# Minibinder substitutions against a DUF1971 domain-containing protein

The target is a DUF1971 domain-containing protein from Alphaproteobacteria.

Target sequence: MRKKLPDNVEKYSESPLFNEQTIPAKLASNHDLKAGVWGKVCVVSGILEYIIPGDPDEVHVIREGEHIISEPEQVHFVRSVGPVEFKVEFYR

Starting binder sequence: SEEARRILIRVMVKAHPGVPAANYREALTPEEVRSFKELLKTMSPEEAFRAWLKKPDNPWANFFPAS

Predicted complex (target, then binder):
Amino acid sequence: MRKKLPDNVEKYSESPLFNEQTIPAKLASNHDLKAGVWGKVCVVSGILEYIIPGDPDEVHVIREGEHIISEPEQVHFVRSVGPVEFKVEFYR
Amino acid sequence: SEEARRILIRVMVKAHPGVPAANYREALTPEEVRSFKELLKTMSPEEAFRAWLKKPDNPWANFFPAS
């Protein structure tokens, strides 16, 4: 799991702010980003889990003011731990 | 244009309720709105939205069902 974006990518899109009641179904189930596309999952308040399915699942807890980098083609999903606000920034 | 932006936000709110219209407005880029506006020239708002989501490399497809 990378802690930061490559130097040569630029932000080109971002999601609206989501909360525990508005998390899109696709984000809450196994999915990945296309080759060459990086995500930055930014937690504005509360707690979000970023999960890489496996045996065992690799669970990353993201708290307020923190982020995680979602690598191209890495299968993952997210889930809330109680109330949360977060957004996703997309880079290429 | 502002009219195309309002239309896009309206269809987004309808397709994924609960997210305030202002949050969609804040997130949409001018380029995304222009892309949608071009589709509005030949389609209804709902048709244009679905075609727009199917464009290659449109990350908004991650937030709305394919159909």

None of these binders has been made or assayed, and all structures and binding effects are computed predictions.

## 1. Val19Ile, Tyr24Met and Glu32Lys

In the starting binder, the first reference, loop residue Val19 packs against target Pro16, Phe18 and Thr22. Tyr24 in helix 2 rests on target Pro16, and Glu32 in helix 3 hydrogen-bonds to target Ser13. Substituting Ile, Met and Lys, respectively, likely disfavors complex formation to a large degree.

No reliable binding arrangement emerges. Added bulk, a lost aromatic ring and a reversed charge are all possible causes, and their effects cannot be separated. The reference is unchanged.

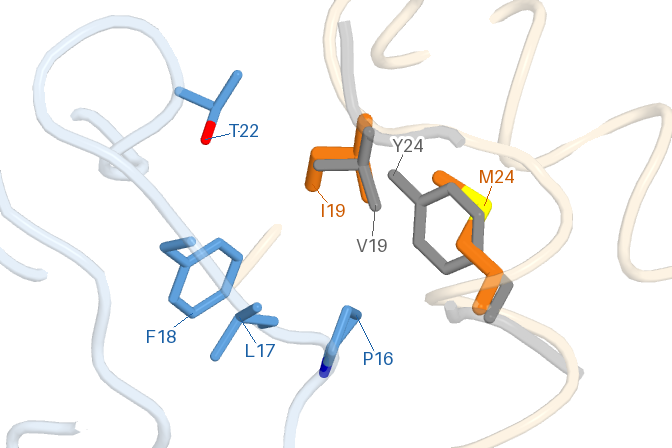
Val19Ile and Tyr24Met near target Pro16, Leu17, Phe18 and Thr22, with old side chains in gray, new ones in orange and target residues in blue. Each close-up shows one of several predicted models, with close polar atoms joined by dashes; the text follows the consensus of the predictions, so the two can differ.

## 2. Gly18Tyr, Asn23Phe and Pro56Glu

These binder positions are peripheral: loop residue Gly18 grazes target Thr22, Asn23 in helix 2 brushes target Pro16 and Leu17, and loop residue Pro56 just reaches target Lys34. The predicted effect of Gly18Tyr, Asn23Phe and Pro56Glu on binding is strongly detrimental.

The candidate cannot be placed on the target with confidence and is dropped. The large rings may crowd the interface edge or distort the binder, but no substitution is isolated.

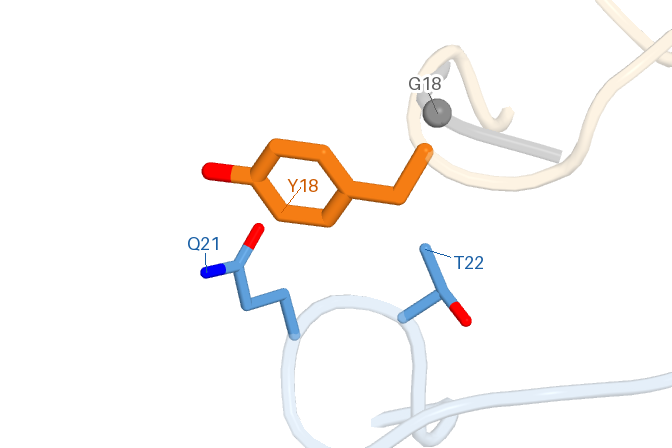
Gly18Tyr near target Gln21 and Thr22, with the candidate superimposed on the earlier design's pose.

## 3. Pro56Asp

Binder Pro56, which only skims target Lys34, becomes aspartate. Relative to the reference, predicted affinity for the target increases.

Asp56 makes no persistent target contact, while binder Ala27 gains packing against target Ser15. The benefit may be indirect, through a less constrained loop or a longer-range attraction to the lysine. The similarly charged glutamate was tried only in combination, so it does not test this idea. The candidate becomes the reference.

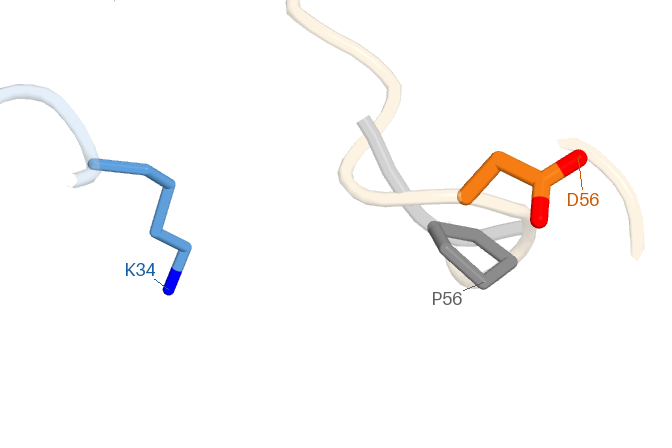
Pro56Asp shown with target Lys34.

## 4. Thr29Ser

Thr29, in a binder loop, lies in marginal contact with target Tyr12. Introduced into the reference, Thr29Ser is a predicted improvement for binding.

Serine retains the hydroxyl, lacks the methyl group and has no lasting target contact. The packing of binder Ala27 on target Ser15 disappears, suggesting that it is dispensable. The contacts do not explain the gain. Ser29 is carried forward alongside Asp56.

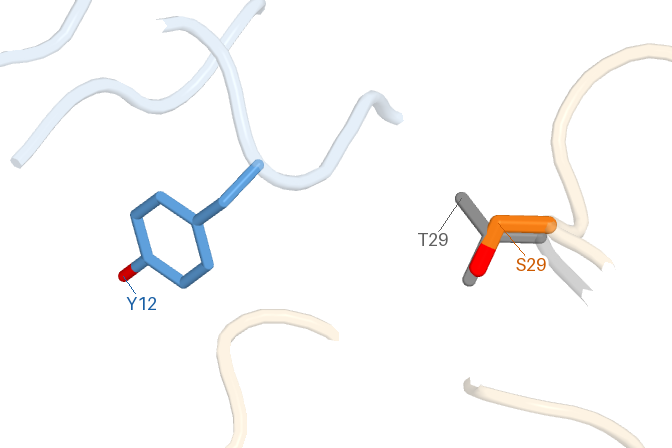
Thr29Ser shown with target Tyr12.

## 5. Glu26Arg, Glu32Ser and Lys55Glu

Binder Glu26 in helix 2 grazes target Glu14, Glu32 hydrogen-bonds to target Ser13, and loop residue Lys55 has no regular partner on the target. Following Glu26Arg, Glu32Ser and Lys55Glu, the modelled complex is more stable.

Arg26 still only grazes target Glu14, and neither Ser32 nor Glu55 holds a target contact, so the hydrogen bond from position 32 appears unnecessary. Replacing a negative charge with a positive one near target Glu14 may help, although no single substitution can be credited. All three enter the reference.

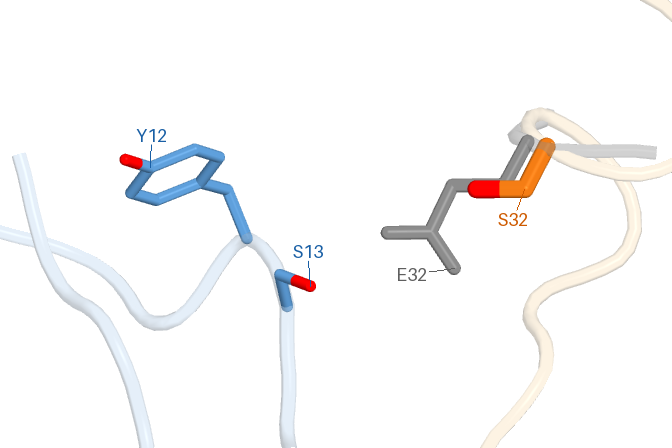
Glu32Ser shown with target Tyr12 and Ser13.

## 6. Phe63Leu

Phe63 in binder helix 5 packs into a largely hydrophobic patch formed by target Ser15, Pro16, Phe18, Pro24, Leu27 and Phe90. With Phe63Leu, predicted affinity falls sharply.

Leucine retains target Ser15, Phe18 and Leu27 but no longer reaches the others. Binder Asn23 and Asn62 also lose the hydrogen bonds they make in the reference, to the target Leu17 backbone and to target Lys26, respectively. New contacts from binder Ala27 to target Ser15 and from the binder Ala61 backbone to target Lys26 do not compensate. The patch probably needs the breadth of an aromatic ring, and Phe63 stays.

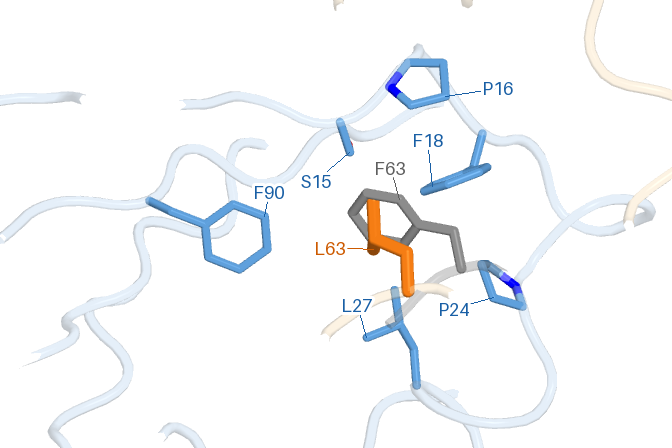
Phe63Leu among target Ser15, Pro16, Phe18, Pro24, Leu27 and Phe90.

## 7. Ala27Leu

Ala27 in binder helix 2 sits against target Glu14 and Pro16. Ala27Leu likely disfavors complex formation substantially.

Leucine keeps both contacts and adds target Ser15. Binder Asp57, Ala61 and Asn62 gain contacts with target Arg92, Lys26 and Phe90, respectively. However, binder Val19 leaves target Thr22, and the hydrogen bonds of binder Asn23 and Asn62 break. The larger side chain seems to shift a closely fitted interface, so alanine is retained.

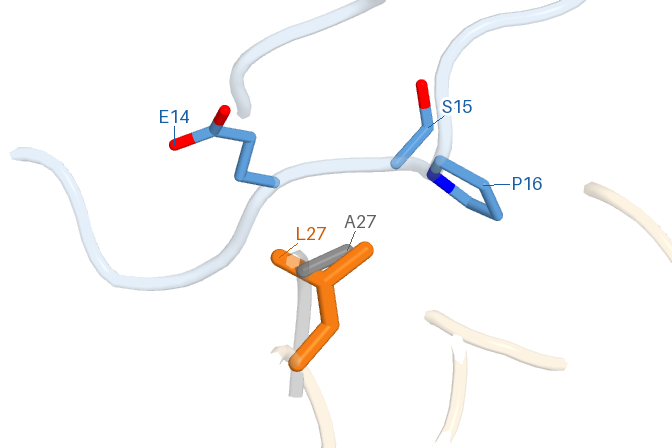
Ala27Leu beside target Glu14, Ser15 and Pro16.

## 8. Asn23Asp, Ala27Ser and Phe63Lys

Binder Asn23 hydrogen-bonds to the backbone of target Leu17, Ala27 contacts target Glu14 and Pro16, and Phe63 fills the hydrophobic patch. The computed effect of Asn23Asp, Ala27Ser and Phe63Lys on binding is severely detrimental.

No dependable pose is obtained, and the reference stands. A charged lysine in the nonpolar patch is a plausible cause, given the sensitivity of position 63. Aspartate also lacks asparagine's side-chain hydrogen-bond donor, and serine adds polarity at a packing site.

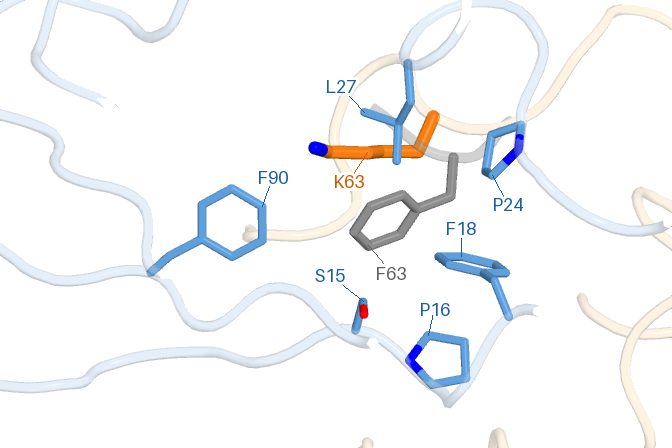
Phe63Lys among target Ser15, Pro16, Phe18, Pro24, Leu27 and Phe90, with the candidate overlaid on the earlier design's pose.

## 9. His16Tyr, Val19Ile and Pro59Met

Binder loop residue His16 hydrogen-bonds to the target Thr22 backbone and packs against target Pro24, while Val19 contacts target Pro16, Phe18 and Thr22. Pro59 in helix 5 lies against target Tyr12, Ser13 and Phe90. Following His16Tyr, Val19Ile and Pro59Met, predicted affinity decreases greatly relative to the reference.

Tyr16 preserves the hydrogen bond but packs on target Thr22 instead of Pro24. Ile19 keeps valine's partners, whereas Met59 retains only target Phe90. Lost packing at binder positions 16 and 59 may account for the decline. The candidate is set aside.

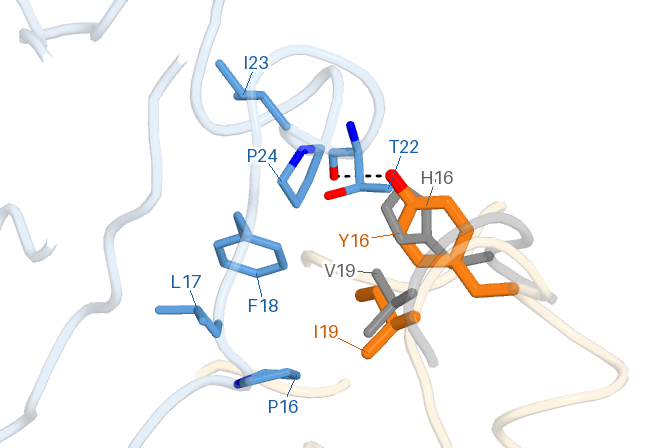
Val19Ile and His16Tyr near target Pro16, Leu17, Phe18, Thr22, Ile23 and Pro24.

## 10. Gly18Ala

Binder Gly18 makes only glancing contact with target Thr22. Introduced alone, Gly18Ala is a major predicted setback for binding.

Alanine touches target Thr22 just as lightly, and new hydrogen bonds link the binder Asp57 backbone to target Tyr12 and binder Trp60 to target Ser13. These contacts do not explain the loss. The loop may require a backbone conformation that favors glycine, which would also fit the earlier candidate containing Tyr18. Glycine is kept.

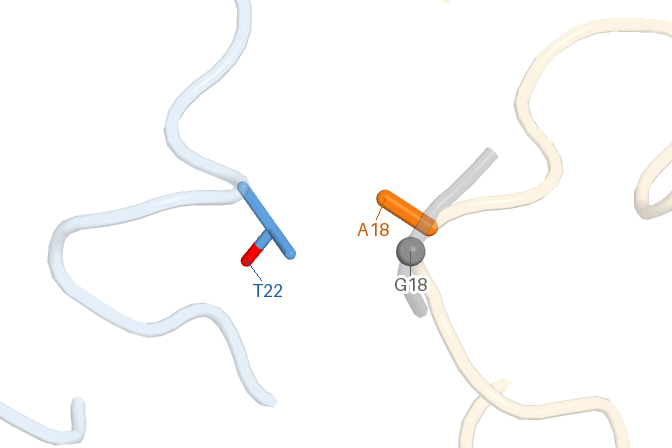
Gly18Ala shown with target Thr22.

## 11. His16Gln, Val19Ile and Trp60Leu

Binder His16 engages target Thr22 and Pro24, Val19 meets target Pro16, Phe18 and Thr22, and Trp60 in helix 5 covers target Pro16. Following His16Gln, Val19Ile and Trp60Leu, the complex is predicted to be much less stable.

Gln16 has no consistent target contact, Ile19 again preserves its partners, and Leu60 meets target Ser15 instead of Pro16. Binder Ala27 and Phe63 also leave target Pro16, and binder Asn62 loses its hydrogen bond, although binder Asp56 gains a salt bridge to target Arg92. Uncovering the target proline and losing the histidine contacts probably both matter. The substitutions are not adopted.

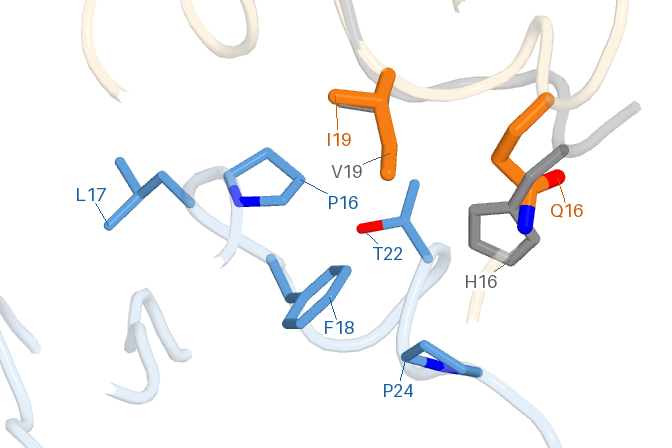
Val19Ile and His16Gln near target Pro16, Leu17, Phe18, Thr22 and Pro24.

## 12. Tyr24Thr

The ring of binder Tyr24 rests on target Pro16. With Tyr24Thr, expected affinity drops steeply.

The modelled complex has no well-defined arrangement. Aromatic faces pack well against proline, and the short, branched threonine probably cannot supply that surface and may also weaken helix 2. The earlier candidate containing Met24 likewise lacked the tyrosine ring. Tyr24 remains.

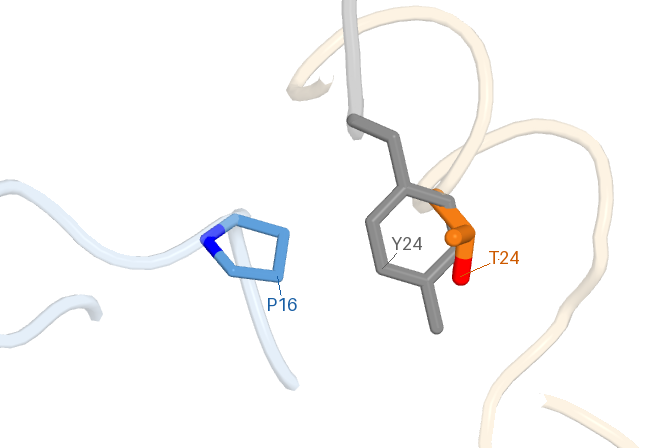
Tyr24Thr shown with target Pro16.

## 13. His16Arg, Tyr24Phe and Phe63Ala

Binder His16 contacts target Thr22 and Pro24, Tyr24 lies on target Pro16, and Phe63 spans the hydrophobic patch. Together, His16Arg, Tyr24Phe and Phe63Ala likely disfavor complex formation strongly.

The candidate finds no credible position on the target and is discarded. Alanine would leave most of the patch unfilled, consistent with the result for Leu63. The accompanying substitutions prevent any separate judgment of Arg16 or of the tyrosine hydroxyl.

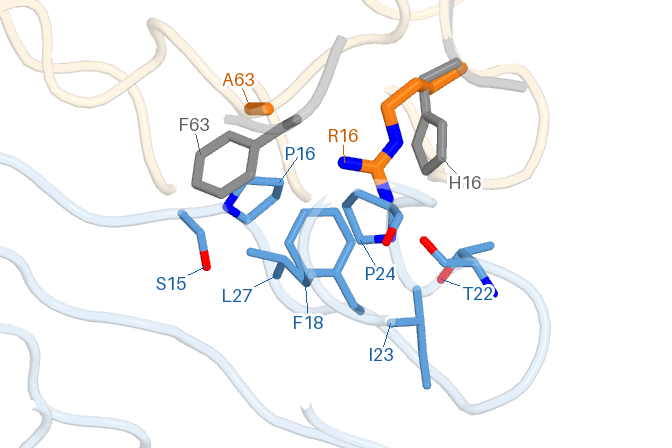
Phe63Ala and His16Arg near target Ser15, Pro16, Phe18, Thr22, Ile23, Pro24 and Leu27, with the candidate superimposed on the earlier design's pose.

## 14. Asn62Glu

Asn62 in binder helix 5 hydrogen-bonds to target Lys26. The modelled effect of Asn62Glu on binding is highly detrimental.

Glutamate packs against target Lys26 and forms a salt bridge with it, so the contacts alone do not account for the result. The cost of removing water from a charged group beside the hydrophobic patch may exceed the benefit of pairing it. Asn62 is retained.

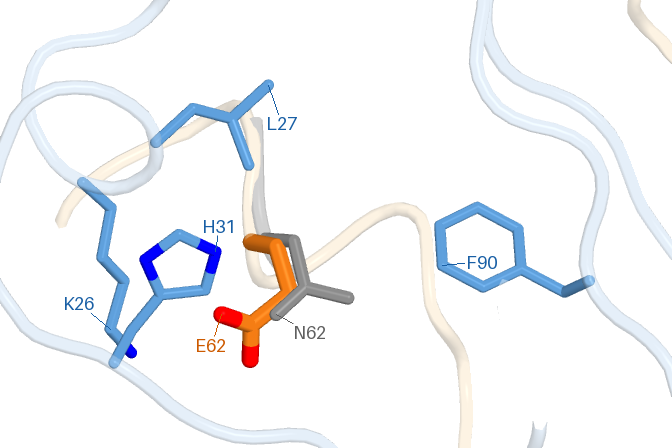
Asn62Glu near target Lys26, Leu27, His31 and Phe90.

## 15. Ala27Pro

Binder Ala27 presents its methyl group to target Glu14 and Pro16. Following Ala27Pro, computed affinity decreases sharply against the reference.

No trustworthy pose results. Proline lacks a backbone amide hydrogen and may distort helix 2. Together with the leucine result, this suggests a need for a small, helix-compatible residue, and the reference keeps alanine.

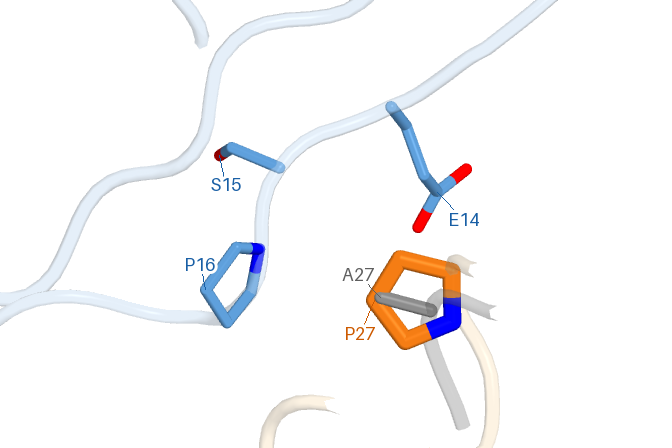
Ala27Pro beside target Glu14, Ser15 and Pro16.

## 16. Pro17Ile

Pro17, between His16 and Gly18 in the binder loop, brushes target Thr22. Introduced into the reference, Pro17Ile is a predicted setback for binding.

Isoleucine makes similarly faint contact, and binder Trp60 gains a hydrogen bond to target Ser13. The contacts offer no clear cause, but proline may help hold the loop in shape. The substitution is not kept.

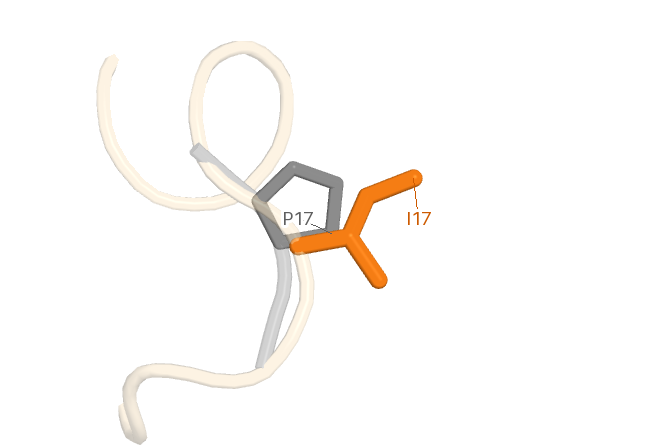
Pro17Ile, with no target residue close enough to be drawn.

## Final design and target preferences

The best design is candidate 5, carrying Glu26Arg, Thr29Ser, Glu32Ser, Lys55Glu and Pro56Asp. It has a confidently modelled interface and is predicted to bind far better than the starting binder.

Final binder sequence: SEEARRILIRVMVKAHPGVPAANYRRALSPESVRSFKELLKTMSPEEAFRAWLKEDDNPWANFFPAS

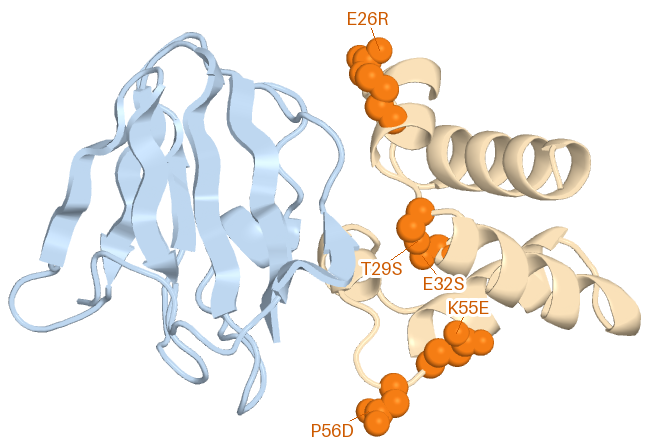
The final complex, with the target in pale blue, the binder in pale orange and side chains that differ from the start as orange spheres.

The predictions favor close packing around target Pro16 and the neighboring patch of Phe18, Pro24, Leu27 and Phe90. On the binder, single substitutions support a broad aromatic ring at Phe63, tyrosine at position 24, a small helix-compatible residue at Ala27 and a neutral hydrogen-bonding side chain at Asn62. Gly18 and Pro17 are also preferred, probably for loop shape.

Binder Val19, Pro59 and Trp60 supply further nonpolar packing, while His16 and Asn23 hydrogen-bond to the target backbone, but these positions were varied only in combinations. Binder Asp57, which pairs with target Arg92, was never varied.

The predicted gains come from polar or charged residues at the binder's periphery, none in firm contact with the target. The predictions argue against shrinking binder Phe63 or Tyr24, enlarging Ala27 or Gly18, and placing a negative charge at position 62, even where the substitution creates new contacts.